Designing a minibinder for delta-aminolevulinic acid dehydratase

The target is bacterial delta-aminolevulinic acid dehydratase: MPKDKKTYQMDCANRIEAMRETEMDIAEGADIVMVKPGLAYLDVIRDIKNEFDVPIAAYQVSGEYAMIKAASEKGWLEHDQIILESTMAFKRAGANLIASYFAKDIAKLIG

The starting binder, which is the first baseline: RLEIARIKITPFPLPDGDGIEVRLRMRDRDDDDFLEFSFTLYDDGRVVSARRRDNDDVRPQNARLNDDGDIFLFADEDDALGLYMDFFDD

Predicted structure:
């Protein structure tokens, strides 16, 4: 089914609200702004990076963690590979920090 | 559902050195609910304490850095939720 106008307008509204929220958080003294969930909203991370000069954190939520674990246990994804790829996706989008349930795995794989 | 959370870093003097407090707050504007993590650490990254707050419910959290010094780990119940910073040094 082709995307209807309603789906497109909801995506734009989410972006607009995210940018307004980011601006308000910075004005209220935030030192870092975090996007949650991070993987589903890499485009929002990129938009914030382009518009504001604030460090950005990406939050890899427990649902994203659970999906990766389930798929890896079934052999559909390579566990360490997908963790590294998602980490690099956050960094490539513009995140300066990652909040993740894979933090220990990331440290082992990179460190 | 997309949320934008704010992180606040404030100086936190400790008895044997300088430190910081990091406070992360996620808020549901429609329900006036929030989830807040806070942790206190020395400037060298050693964690003094970590806490989780769901509105009025406050509980301690575990948080530790690995030997690399740039990773903050804090547990949500039995899971580690951490902040990884090695690739963000610009």
């Amino acid at each position: 089914m082709p995307k209807d106008k309603k789906t497109y307008q909801m995506d734009c509204a989410n972006r607009i609200e995210a940018m307004r929220e980011t601006e308000m958080d910075i004005a209220e003294g935030a030192d870092i702004v975090m996007v949650k969930p991070g993987l589903a909203y890499l485009d929002v991370i990129r938009d914030i990076k382009n518009e504001f000069d604030v460090p950005i954190a990406a939050y890899q939520v427990s649902g994203e963690y659970a999906m990766i674990k389930a798929a890896s246990e079934k052999g559909w994804l390579e566990h360490d590979q997908i963790i590294l790829e998602s980490t690099m996706a956050f960094k490539r989008a513009g995140a300066n920090l990652i909040a993740s349930y894979f933090a220990k795995d990331i440290a082992k794989l990179i460190g | 559902r997309l949320e934008i959370a704010r992180i606040k870093i404030t100086p936190f003097p400790l008895p044997d050195g300088d430190g910081i407090e990091v406070r992360l707050r996620m808020r549901d504007r429609d329900d006036d609910d929030f989830l807040e993590f806070s942790f206190t650490l020395y400037d060298d990254g050693r964690v003094v304490s970590a806490r989780r707050r769901d509105n009025d419910d406050v509980r301690p959290q575990n948080a530790r850095l690995n030997d690399d010094g740039d990773i903050f780990l804090f547990a949500d119940e039995d899971d580690a939720l951490g902040l990884y910073m090695d690739f963000f040094d610009d």

Every structure and every effect on binding described here is a model's plausible guess, not a measurement.

1. What does Leu2Asp/Glu3Asp/Tyr84Phe do to the binder? Prediction: affinity falls sharply. The model cannot place this design reliably. In the baseline, Leu2 rests against the target's Asn14, Tyr41 and Val44, Glu3 forms a salt bridge with its Lys36, and Tyr84 lies against its Ile106 and Ile110. A charge in place of leucine may suit that largely nonpolar patch poorly, but the three swaps cannot be separated.

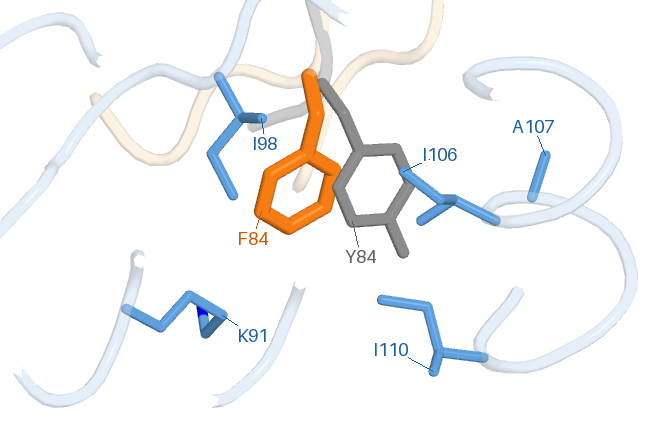
Tyr84Phe near the target's Lys91, Ile98, Ile106 and Ile110, with the old side chain gray, the new one orange and target residues blue. Dashes in these pictures mark polar contacts in a single prediction; the text goes by what most predictions agree on, which may be fewer bonds.

2. How does Glu3Tyr/Ile9Asn/Gly82Asn fare? Prediction: it ranks far lower. Again no dependable pose emerges. In the baseline, the binder's Glu3, Ile9 and Gly82 use their backbones to hydrogen-bond with the target's Lys36, Asp31 and Ser100, respectively. Glycine fits where larger residues cannot, so asparagine might crowd the strand pairing at 82, though the other swaps could also contribute.

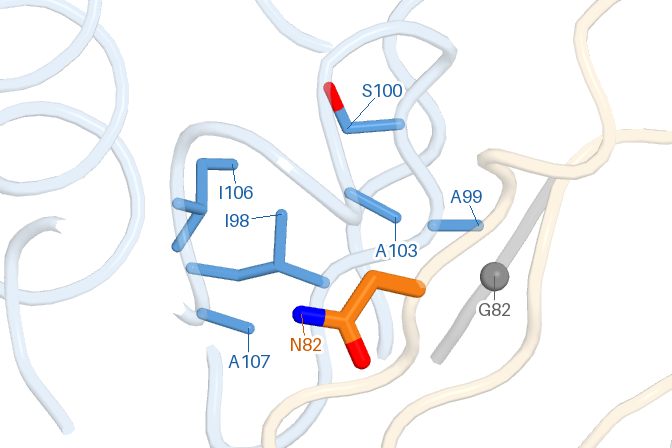
Gly82Asn with the target's Ile98, Ala99, Ser100 and Ala103.

3. What comes of Glu3Tyr/Leu24Asn/Leu83Met? Prediction: binding is essentially unchanged. The binder's Tyr3 gives up the salt bridge to the target's Lys36 but keeps the backbone hydrogen bond. Asn24 loses leucine's contact with the target's Met34, and Met83 holds on to its Leu97 but not Ala99. Since Glu3Tyr is tolerated here, Ile9Asn and Gly82Asn become the likelier causes of the drop in design 2.

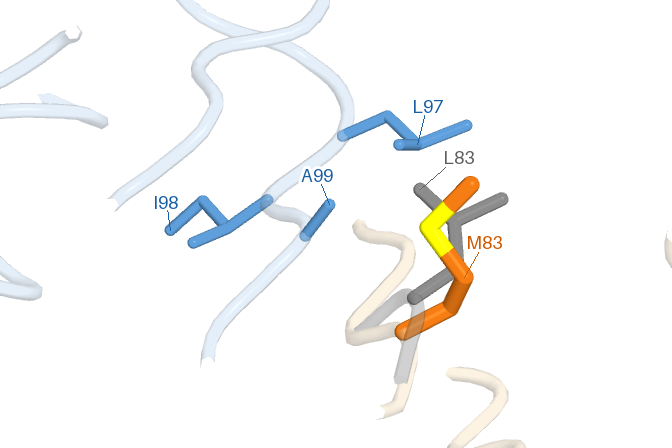
Leu83Met beside the target's Leu97, Ile98 and Ala99.

4. Where does Phe74Tyr/Asp79Gly/Ala80Asp leave the design? Prediction: affinity rises greatly, and this becomes the baseline. The binder's Phe74 had no lasting contact, whereas Tyr74 lies against Ala103, Lys104 and Ala107 on a target helix, and Arg64 now hydrogen-bonds to that Ala107's backbone. In the binder's loop, Gly79 only grazes the target's Tyr101, against which Asp79 had rested, and Asp80 stays peripheral. Better coverage of the helix plausibly explains the gain, though no single swap can be credited.

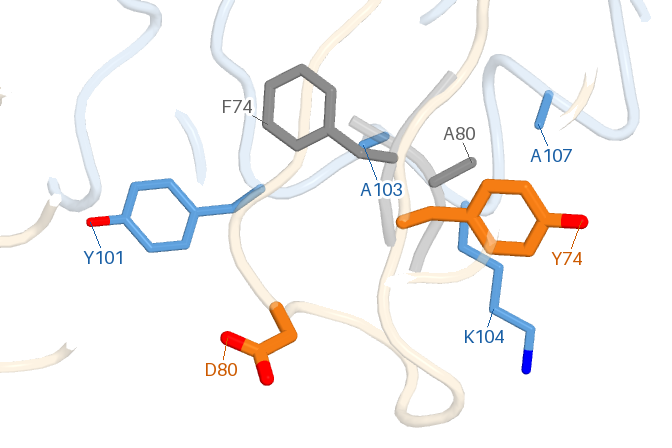
Phe74Tyr and Ala80Asp near the target's Tyr101, Ala103, Lys104 and Ala107, with the old binder laid onto the new pose.

5. What follows from Arg6Lys/Phe72Leu/Tyr74Phe? Prediction: the design is a weaker binder, so the baseline stays. Lys6 preserves the salt bridge to the target's Glu28. However, the binder's Phe72 had covered the target's Ile106, Ala107, Ile110 and Gly111, and neither Leu72 nor Phe74 keeps a steady contact. The pose moves, and the binder's Lys8 and Ile9 lose contacts too. A looser hold on the helix is a reasonable explanation.

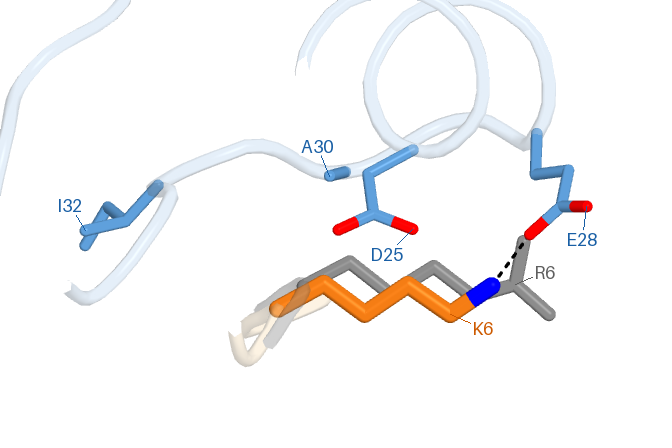
Arg6Lys with the target's Asp25, Glu28, Ala30 and Ile32.

6. How does Asp70Pro/Phe72Ile/Leu73Asn compare? Prediction: binding is greatly reduced. The binder's Asp70 and Leu73 were only at the fringe of the interface, but Ile72 loses phenylalanine's contacts with the target helix and the binder settles differently. Proline lacks a backbone hydrogen-bond donor and asparagine is a poor strand former, so this binder strand may itself be disturbed.

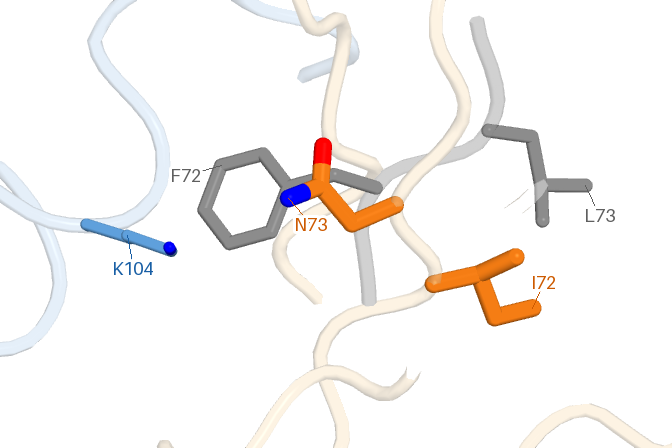
Phe72Ile and Leu73Asn near the target's Lys104, with the old binder laid onto the new pose.

7. What is the effect of Ile9Leu/Gly79Asp/Asp80Thr? Prediction: it is far inferior by the score. The binder's Leu9 keeps its backbone bond to the target's Asp31 but no longer reaches Ile32. Positions 79 and 80 lose their faint contacts, and nearby the binder's Asp76 and Asp78 lose a hydrogen bond and a salt bridge to the target's Lys104. Gly79 and Asp80 may therefore help by shaping the loop for their neighbors.

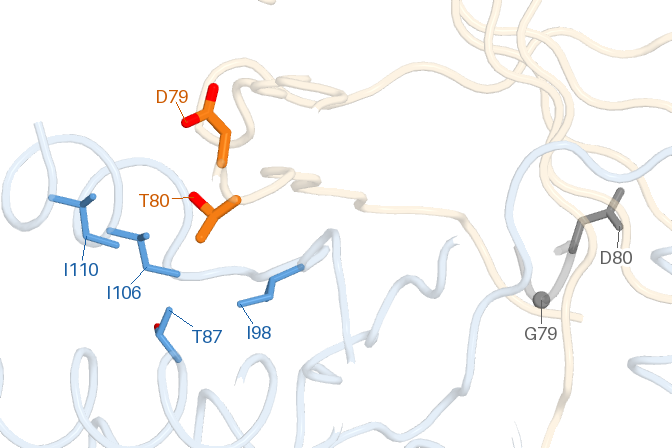
Asp80Thr and Gly79Asp, with the target's Thr87, Ile98, Ile106 and Ile110 drawn and the old binder laid onto the new pose.

8. What happens with Ala5Leu/Arg6Gln/Lys8Arg? Prediction: affinity falls steeply. The binder's first strand is displaced. Leu5 loses alanine's backbone pairing with the target's Met34, neutral Gln6 cannot keep the salt bridge to its Glu28, and Arg8 gives up lysine's bonds to its Gly29 and Asp31. Extra bulk at 5 and lost charge at 6 are both plausible causes.

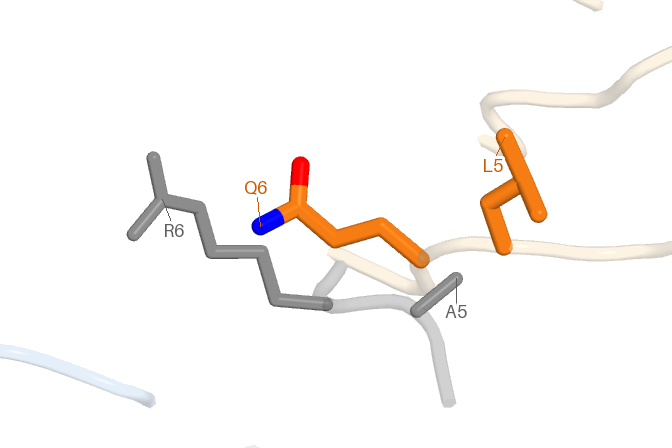
Arg6Gln and Ala5Leu, with the old binder laid onto the new pose and no target residue near enough to draw.

9. How does the binder respond to Glu21Arg/Gln61Trp? Prediction: binding is improved, and this design becomes the baseline. Neither position touches the target steadily before or after, so their own contacts do not explain the result. Elsewhere, the binder's Ile7 reaches the target's Leu97, and Arg29 gains contact with its Met24 and a salt bridge to its Asp25. The binder's Glu3 loses its salt bridge to the target's Lys36.

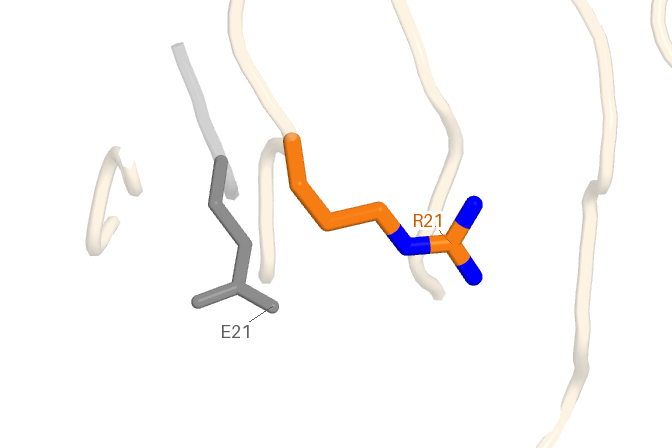
The binder's Glu21Arg, with the old binder laid onto the new pose and no target residue within drawing range.

10. Where does Arg6His/Met26Trp/Asp80Met rank? Prediction: far below the baseline. The binder's Trp26 extends beyond the target's Met34 to Lys36 and Tyr59, and Met80 remains marginal. His6 still touches the target's Asp25 and Glu28, but arginine's salt bridges to both are gone. Histidine is short and mostly neutral, so the lost charge pairing may outweigh the added packing, although the loop swap could matter too.

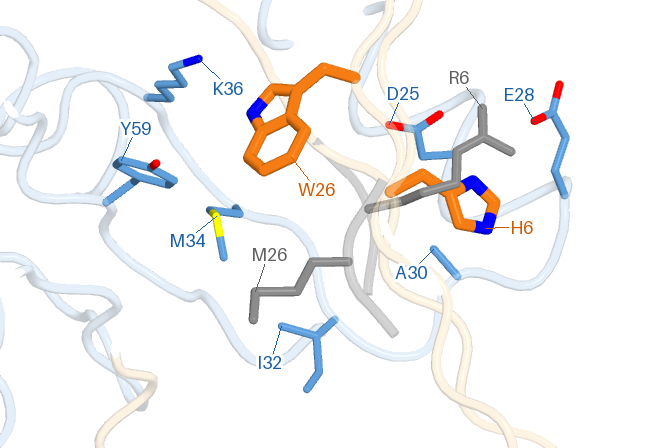
Arg6His and Met26Trp with the target's Asp25, Glu28, Met34, Lys36 and Tyr59.

11. What does Ile7Val/Met26Ile bring? Prediction: affinity holds about level. The binder's Val7, one carbon smaller, no longer reaches the target's Leu97 but keeps the backbone bonds to its Asp31 and Ile32 and still rests on Ile32 and Met34. Ile26 meets the target's Met34 as methionine did. Both positions seem to accept a similar hydrophobic side chain.

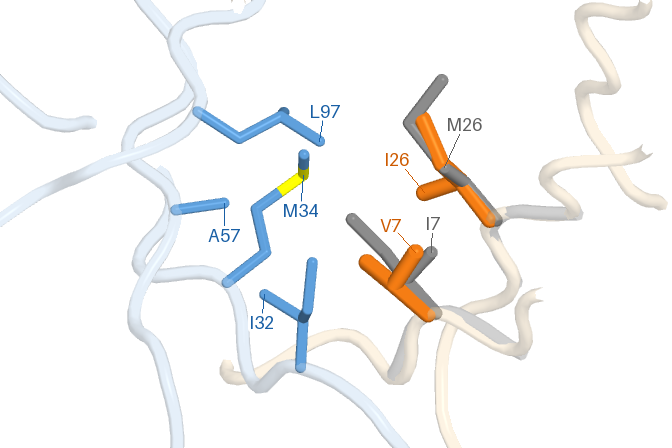
Ile7Val and Met26Ile beside the target's Ile32, Met34, Ala57 and Leu97.

12. How does Ala5Leu/Ile7Val turn out? Prediction: it ranks lower. The binder's Leu5 still touches the target's Met34 and Val7 its Ile32, but both lose their backbone hydrogen bonds. Val7 kept those bonds in design 11, which points to Leu5. As may have happened in design 8, the larger side chain probably holds the binder and target strands apart.

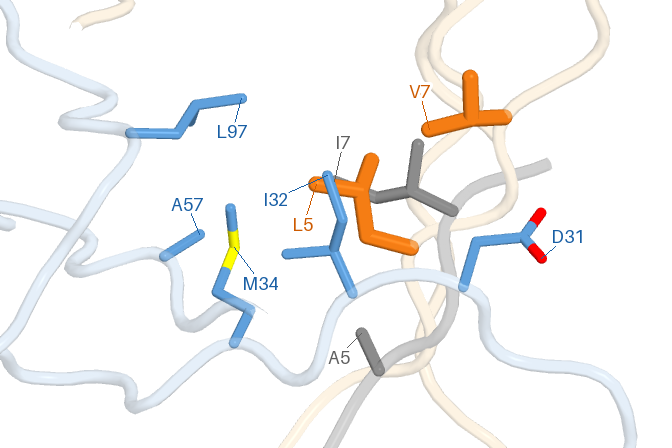
Ile7Val and Ala5Leu near the target's Asp31, Ile32, Met34 and Leu97, with the old binder laid onto the new pose.

13. What results from Ile7Val/Leu65Arg/Phe72Val? Prediction: binding is about the same. The binder's Val7 retains its backbone pairing, and position 65 has no lasting target contact with either residue. Val72 lets go of the target's Ile106 and Gly111 but keeps Ala107 and Ile110 and adds Ala103. A ring at 72 thus appears optional, and its removal alone is unlikely to explain designs 5 and 6.

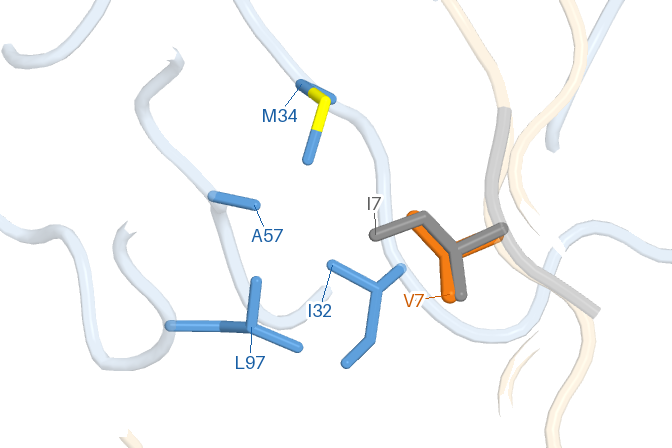
Ile7Val with the target's Ile32, Met34, Ala57 and Leu97.

14. How does Ile7Val/Arg64His perform? Prediction: it ranks alongside the baseline. Val7 behaves as in design 13. The binder's Arg64 had hydrogen-bonded to backbone atoms of the target's Ala107 and Gly111, at the end of the helix, while the shorter His64 only brushes them. These bonds seem to add little, perhaps because water can replace them.

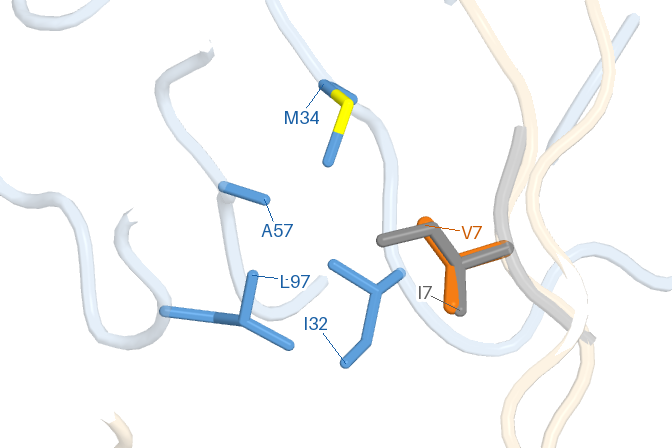
Ile7Val alongside the target's Ile32, Met34, Ala57 and Leu97.

15. What is the outcome of Glu3Arg/Phe72Val? Prediction: affinity shows no clear change. Despite the reversed charge, the binder's Arg3 keeps the backbone bond to the target's Lys36, as Tyr3 did. That suggests the backbone does the work at this position. Val72 again sits against the target's Ala103, Ala107 and Ile110.

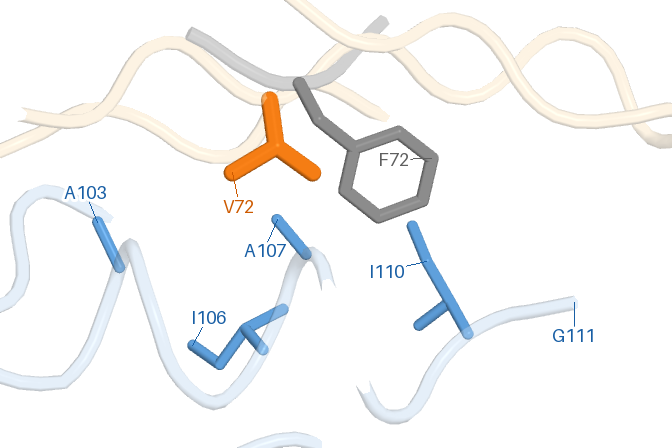
Phe72Val with the target's Ala103, Ile106, Ala107, Ile110 and Gly111.

16. What does Ala5Val/Lys8Ser do? Prediction: binding is reduced. The binder's Ser8 loses lysine's hydrogen bond to the target's Gly29 and salt bridge to its Asp31. Val5 now pairs with the target's Asp31 and Ile32 instead of Met34, and Arg1 replaces Glu3 opposite the target's Lys36. The strand appears to have slipped by two residues, which either swap could encourage.

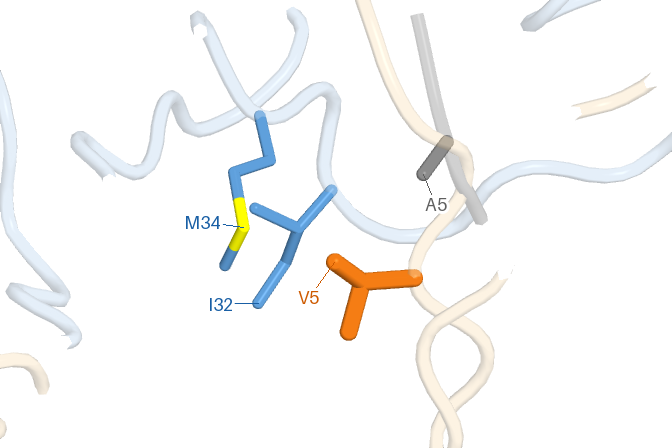
Ala5Val beside the target's Ile32 and Met34.

The best design overall is design 9, which carries Glu21Arg/Gln61Trp/Phe74Tyr/Asp79Gly/Ala80Asp and is expected to be a much stronger binder than the start: RLEIARIKITPFPLPDGDGIRVRLRMRDRDDDDFLEFSFTLYDDGRVVSARRRDNDDVRPWNARLNDDGDIFLYADEDGDLGLYMDFFDD

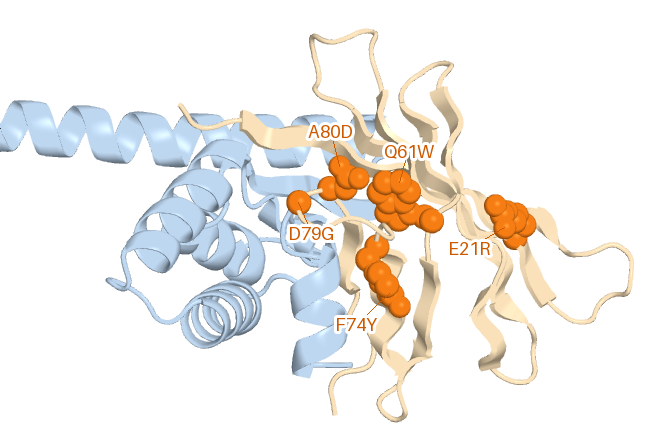
The whole final complex, with the target pale blue, the binder pale orange and side chains that differ from the start shown as orange spheres.

The predictions favor a binder that pairs backbone to backbone with two target strands. Binder residues 3 to 9 run along the target's Asp31 to Lys36, and Gly82 and Tyr84 pair with its Ser100 and Ile98. Binder position 5 does best as alanine, 7 takes isoleucine or valine, and 3 is permissive. The binder's hydrophobic Leu2, Ile4, Ile9, Leu81 and Leu83 pack around these pairings.

The models also favor positive side chains at binder positions 6, 8 and 29, facing the target's acidic Glu21, Asp25, Glu28 and Asp31. On the target helix from Ala103 to Ile110, they favor the binder's Tyr74 and phenylalanine or valine at 72, with the Gly79 and Asp80 loop retained so that Asp76 and Asp78 can meet the target's Lys104. Binder Arg21 and Trp61 are favored as a pair, for reasons that remain unclear.

The predictions argue against bulk at binder position 5 and loss of charge at 6 or 8. Less certainly, they disfavor a charge at 2, proline at 70 and asparagine at 9, 73 or 82, each tested only alongside other swaps.